User: A glutamate on a helix of stage V sporulation protein G, from Rhodoblastus acidophilus, lies against the sheet of a 91-residue minibinder.

Target: MSQESQGATATLTVVSVEKVQKGRLIGLAVVEVEIDGIPTLMQGFKIMRLPYGGLSCELPCFRHPDGRWLPAVVLTEELTKAIADEVLTIFAAA

Starting binder: SELMEAVARLLPEVKEELARVKRERGLKGALPEYLSKSGKLVIRIYLKDGRVVVNFMEVDEVLRELSKAKSKEKRRRIIRRIIERALEAAQ

In silico complex, binder last:
């Protein structure tokens, strides 16, 4: 019923951004997402330097025993983009 | 396409109303986006306390609601309600 006229709403907070240096990995971020008053804290967003310039923000990943890197979280396109934009904005300002 | 033309009309209307709400409420920022892969209209509102409110809707549903409006003022009121409900959800 409520989705029909207002859609869905999430509120995000970038809790922290830590500068690091390991190859192209230059930052780590913690992001809290709140939906209907229920917070979820996500750690391990990676801020990466791109080979030809620019920065990216990658979702948290884990290492499968077979050696693959797999996403630890899967988010909708809209949440992923909003989180990445805000994380990179805060990183660049720091 | 008919969808892309409707979206092209919709986005400025939402942006204009978001600009009004931004001024009225003292928001840090507010913008709409259309995500064509998912078919979503997205409203991002940057609050002064550092939170970012993300509201997303099926764009077809938004366009259907707006098609019922017979005037520009009724379209504005529908859009305003969407924005206000997103802000209420963030309280």

In the first trial, R51Q replaces Arg51 on the binder's third strand, which rests against target Thr11. Does it tend to improve or spoil binding?

Model: All structures and binding effects here are computed predictions, not laboratory measurements. This replacement is predicted to spoil binding badly, so the start remains the working design. The variant has no reliable placement on the target, leaving no contacts to explain the loss.

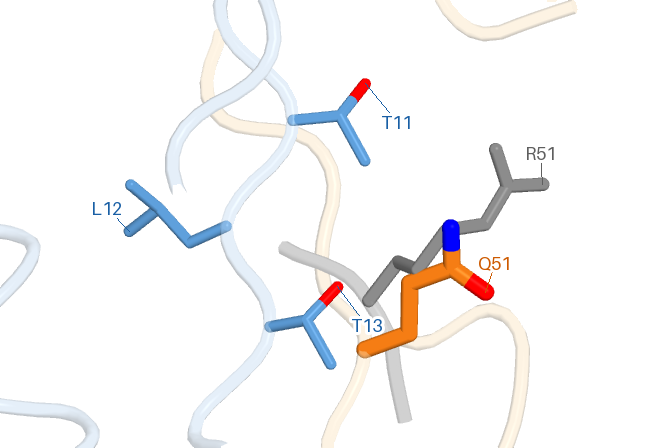
R51Q beside target Thr11, Leu12 and Thr13, with the old side chain gray, the new orange and target residues blue. Dashes in these pictures mark polar contacts in a single prediction; the discussion ignores those that don't recur across predictions.

User: Binder Phe56, on the same strand, shares a backbone hydrogen bond with target Ala8 and touches Ala8 and Glu78. How does F56Y rank against the working design?

Model: Below it in predicted binding. Tyrosine keeps those contacts, and binder Ser38 gains a hydrogen bond to target Glu78, so the contacts don't explain the decline.

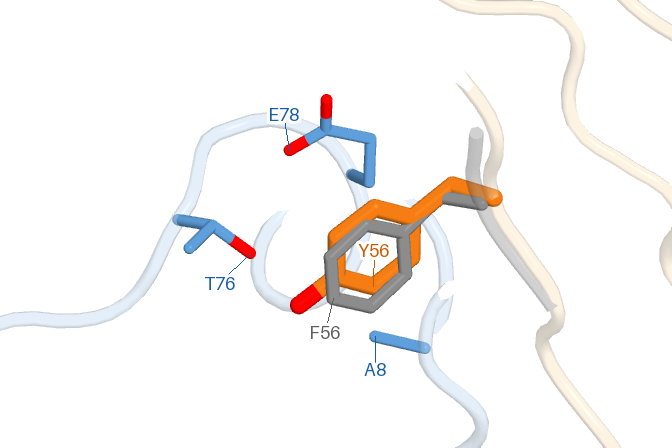
F56Y with target Ala8, Thr76 and Glu78.

User: Binder Val52, also on that strand, pairs with target Leu12 through the backbone and nestles against Leu12 and Glu86. Would V52H lose grip?

Model: Yes, its modelled grip loosens. Histidine keeps the same partners, but contacts shift elsewhere, with binder Leu35 and Ser38 both losing target Glu77. The larger, polar ring may fit this spot awkwardly.

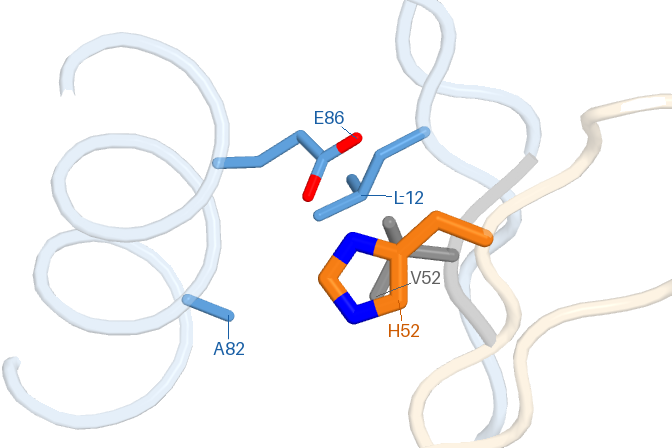
V52H with target Leu12, Ala82 and Glu86.

User: Binder Arg51 leans on target Thr11, while Ala86, in the binder's third helix, grazes target Thr9. What is the verdict on R51M with A86S?

Model: Unfavourable; predicted binding goes down. Both new residues keep those contacts, though others rearrange. Neither replacement is isolated, but alongside R51Q this suggests that arginine offers something beyond packing, perhaps its charge.

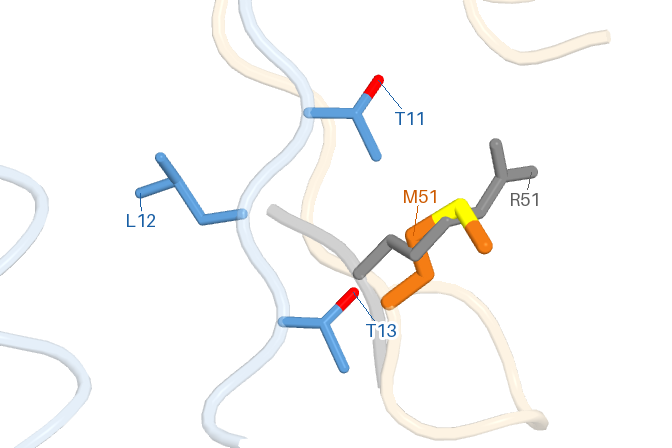
R51M with target Thr11, Leu12 and Thr13.

User: Glu65, in the binder's second helix, just brushes target Glu4 and Ser5. Should I expect E65L to boost binding?

Model: No, expect little change. Leucine finds no lasting partner, and the glutamate's faint contacts probably contribute little.

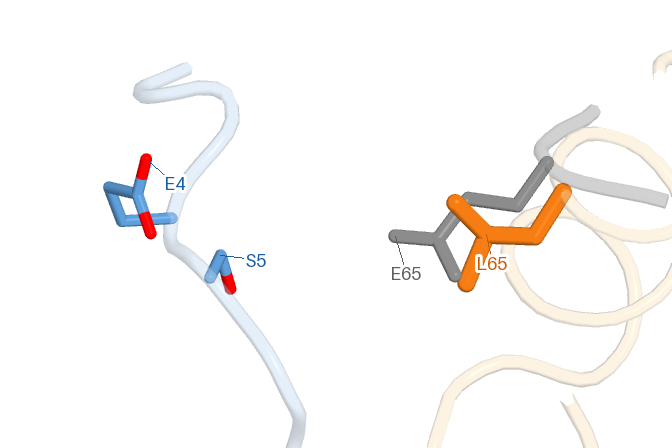
E65L with target Glu4 and Ser5.

User: E5R comes with F56I. Glu5, in the binder's first helix, has no stable target contact, while binder Phe56 meets target Ala8 and Glu78. Is affinity enhanced?

Model: Yes, predicted affinity is enhanced, and both replacements enter the working design. Binder Ile56 keeps the backbone bond to target Ala8 but packs only against Glu78. Binder Lys40 now also presses on Glu78, and binder Ser38 moves its hydrogen bond there from target Glu77. Isoleucine may suit the strand better. Binder Arg5 makes no lasting contact, yet its charge could favor this acidic site, so neither replacement gets sole credit.

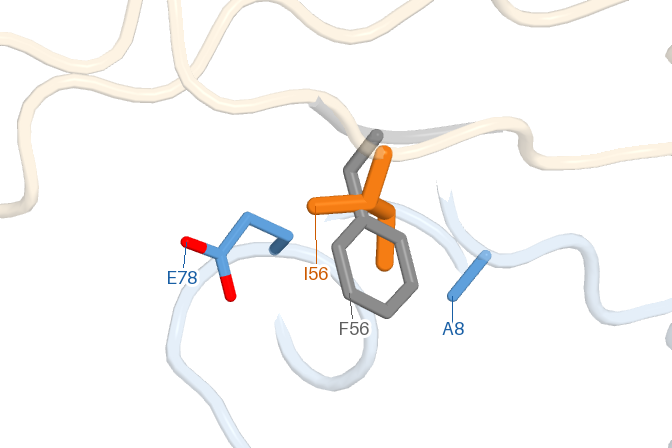
F56I with target Ala8 and Glu78.

User: Arg44, on the binder's second strand, lies against target Ala82 and Asp85, forming a salt bridge with Asp85 near the like-charged Lys81. Does R44F improve or spoil binding?

Model: It spoils predicted binding severely, and no dependable bound arrangement emerges. Phenylalanine cannot form the salt bridge, which is probably an anchor.

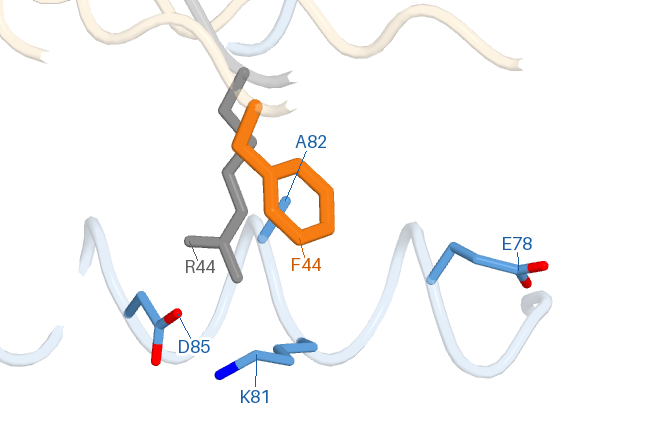
R44F with target Glu78, Lys81, Ala82 and Asp85.

User: Glu61, in the binder's second helix, hardly reaches target Glu4. Where does E61N rank?

Model: About level with the working design in predicted binding, so it is not kept. Asparagine touches target Glu4 and hydrogen-bonds to its backbone, while binder Glu65 and Arg81 pick up target Ser5 and Met1, respectively. This end of the target may be too mobile to reward those contacts.

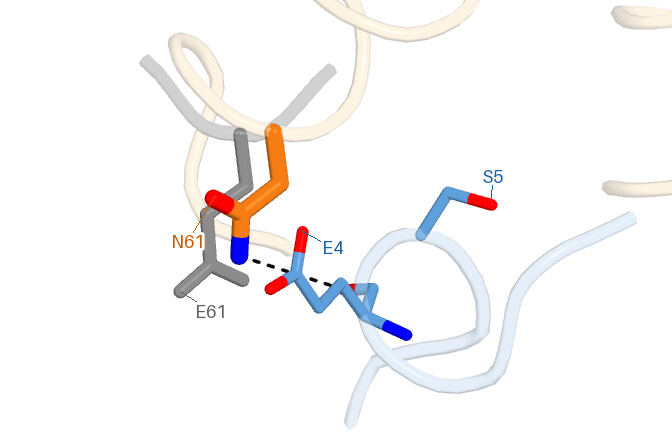
E61N with target Glu4 and Ser5.

User: Binder Val52 sits against target Leu12 and Glu86, and binder Glu65 skims target Ser5. Would V52A with E65K lose grip?

Model: Yes, its predicted grip loosens greatly. Alanine keeps the backbone bond but loses the packing against both target residues, while the lysine hydrogen-bonds to target Gln6. The lost packing is the likelier cause, although this trial cannot separate the two.

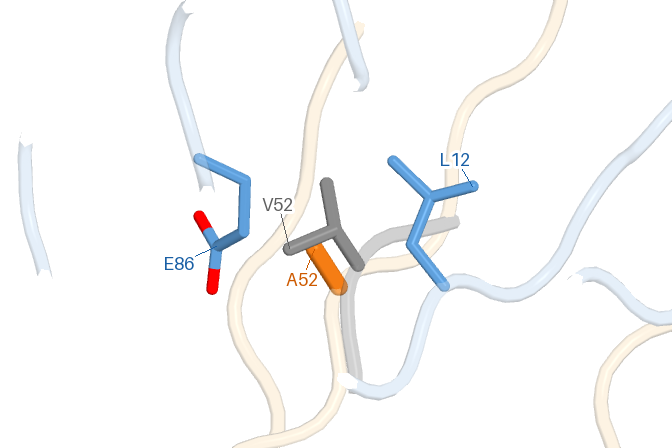
V52A with target Leu12 and Glu86.

User: In the working design, Met57 on the third strand only grazes target Gln6 and Gly7. What verdict does M57H get?

Model: Favourable; computed binding goes up, and M57H is carried forward. Histidine hydrogen-bonds to target Ser5 and lies along Ser5, Gln6 and Gly7. A polar ring plausibly suits this polar loop well enough to outweigh losses elsewhere, including the bond from binder Ser38 to target Glu78.

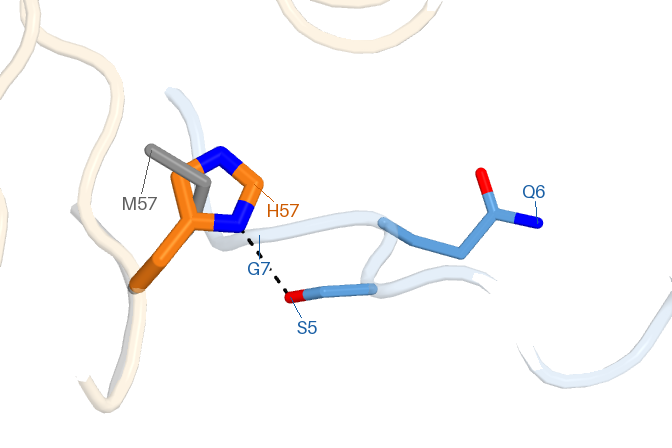
M57H with target Ser5, Gln6 and Gly7.

User: Leu35, on the binder's first strand, rests on target Glu77 and Glu78. Should I expect a boost from L35F?

Model: Yes, a boost is predicted, and L35F joins the working design. Phenylalanine keeps both partners and also reaches target Lys81. Binder Ser38 regains its bond to target Glu78, and binder Arg85 bonds to the backbone of target Ser5. Glutamate and lysine have nonpolar stems beneath their charged tips, and the broader ring probably covers these better.

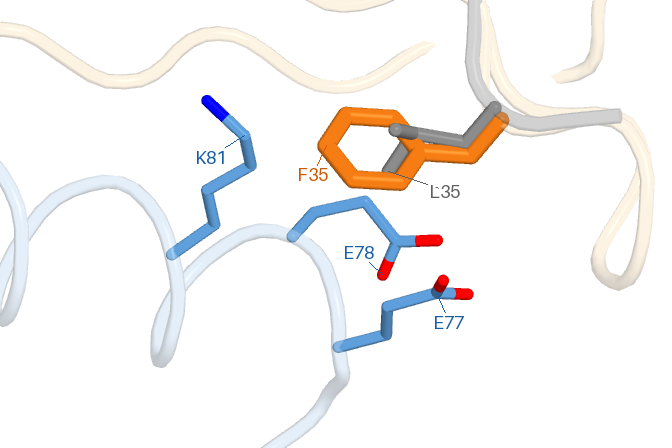
L35F with target Glu77, Glu78 and Lys81.

User: Binder Glu65 still skims target Ser5. Does E65Q show enhanced affinity?

Model: No, predicted affinity is comparable, and the glutamate stays. Glutamine touches target Glu4 and bonds to the Ser5 backbone, but binder Arg85 loses its bond there, possibly an even trade.

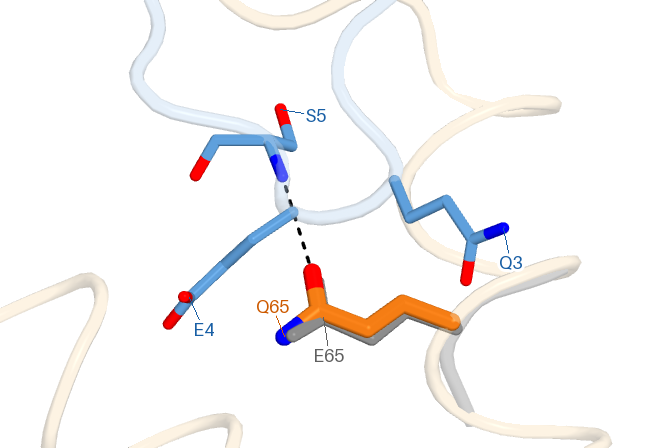
E65Q with target Gln3, Glu4 and Ser5.

User: Ser36, in a binder loop, has no regular partner on the target. Does S36P tend to improve or spoil binding?

Model: It seems to do neither in the predictions and is not adopted. Proline finds no partner either. Binder Arg85 again loses its bond to target Ser5, suggesting that this bond is worth little.

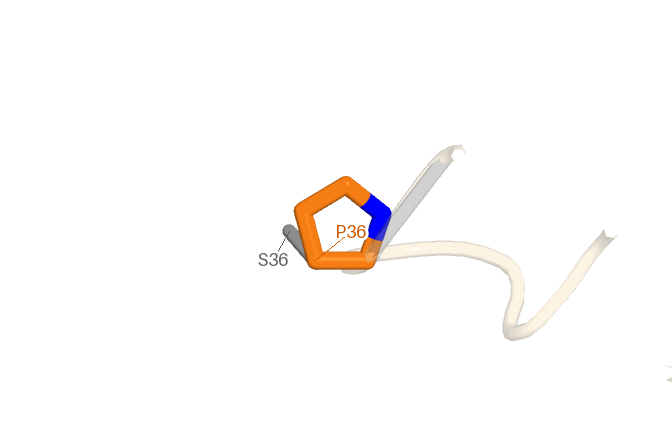
S36P, with no target residue near enough to draw.

User: Binder Lys68 and Arg81, in the second and third helices, both lack persistent target contacts. What is the verdict on K68R with R81E?

Model: Neutral; modelled binding is flat, so neither is kept. Binder Glu81 reaches target Glu4, Arg68 stays unengaged, and the binder's Arg85 bond disappears. These changes are probably too peripheral to matter.

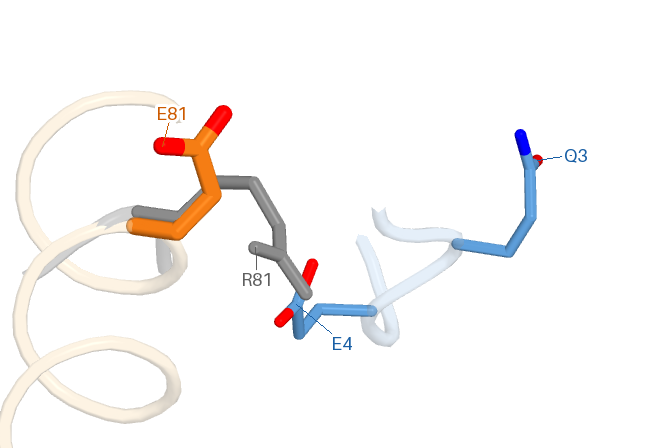
R81E with target Gln3 and Glu4.

User: Asn55, on the binder's third strand, hydrogen-bonds to target Thr9. Would N55A lose grip?

Model: No, its expected grip stays about the same, and the working design is unchanged. Alanine merely brushes target Ala8 and Thr9, so the neighbouring backbone bonds presumably suffice to hold the strand.

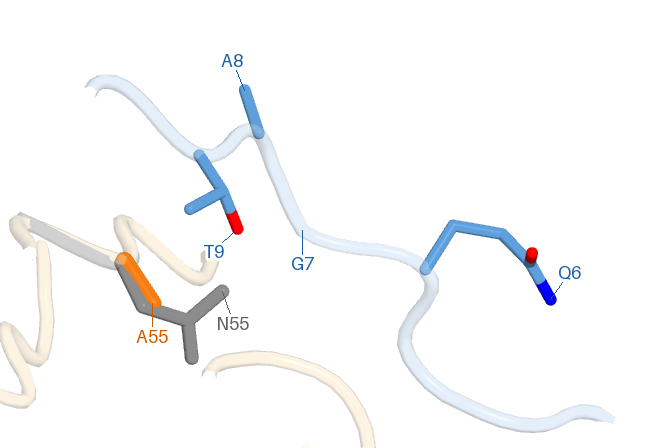
N55A with target Gln6, Gly7, Ala8 and Thr9.

User: Binder Arg44 touches target Ala82 and bridges to Asp85. What verdict would you give R44D?

Model: Strongly unfavourable; predicted binding falls steeply, with no trustworthy placement of the binder. Aspartate is shorter and could repel target Asp85. Together with R44F, this points to a need for a long, positive side chain.

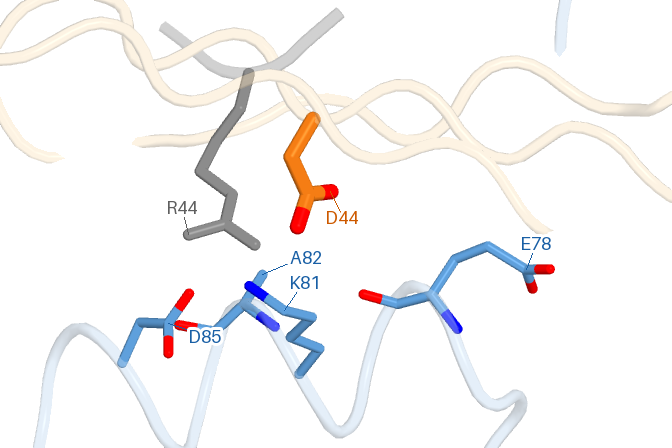
R44D laid onto the working design's pose, with target Glu78, Lys81, Ala82 and Asp85.

User: Arg85, in the binder's third helix, hydrogen-bonds to the backbone of target Ser5. Should I expect R85K to boost binding?

Model: No, expect no real change, so arginine stays. Lysine holds no lasting contact, further evidence that the bond is dispensable.

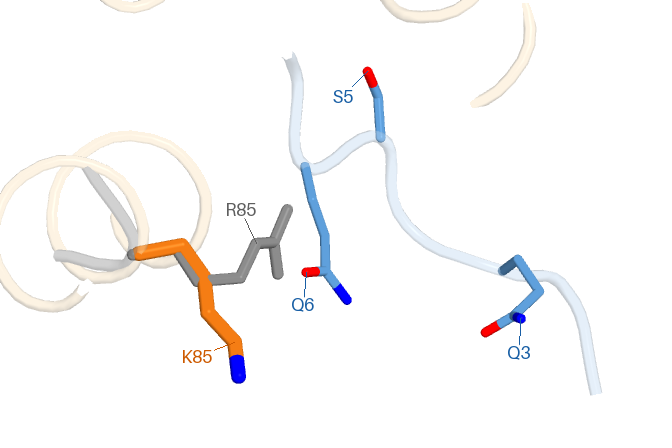
R85K with target Gln3, Ser5 and Gln6.

User: Which design is best overall?

Model: The one carrying E5R, L35F, F56I and M57H. It is predicted to bind far better than the start, and its interface is modelled with confidence.

Final binder: SELMRAVARLLPEVKEELARVKRERGLKGALPEYFSKSGKLVIRIYLKDGRVVVNIHEVDEVLRELSKAKSKEKRRRIIRRIIERALEAAQ

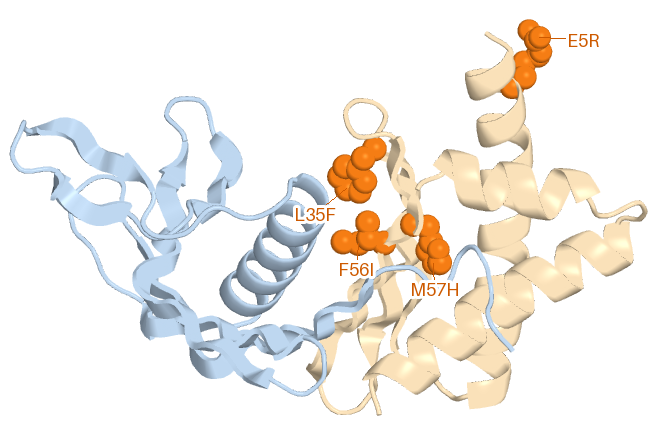
The final complex, with the target pale blue, the binder pale orange and side chains that differ from the start as orange spheres.

User: What does this target want from a binder?

Model: The predictions favor a sheet that pairs with the target's strand and covers the adjoining helix. Binder positions 52, 54 and 56 make backbone bonds to target Leu12, Ala10 and Ala8. Branched, nonpolar side chains appear to suit 52 and 56, although part of that evidence comes from paired replacements. On either side, the predictions favor binder Arg51 against target Thr11 and binder His57 along the target loop from Ser5 to Gly7.

Over the helix, they favor an aromatic ring at binder position 35, covering target Glu77, Glu78 and Lys81, and arginine at 44, reaching target Asp85.

They argue against an aromatic or acidic residue at binder position 44, tyrosine at 56, histidine at 52, and probably shrinking 52 or removing the charge at 51. Extra contacts around target Glu4 bring no clear predicted gain.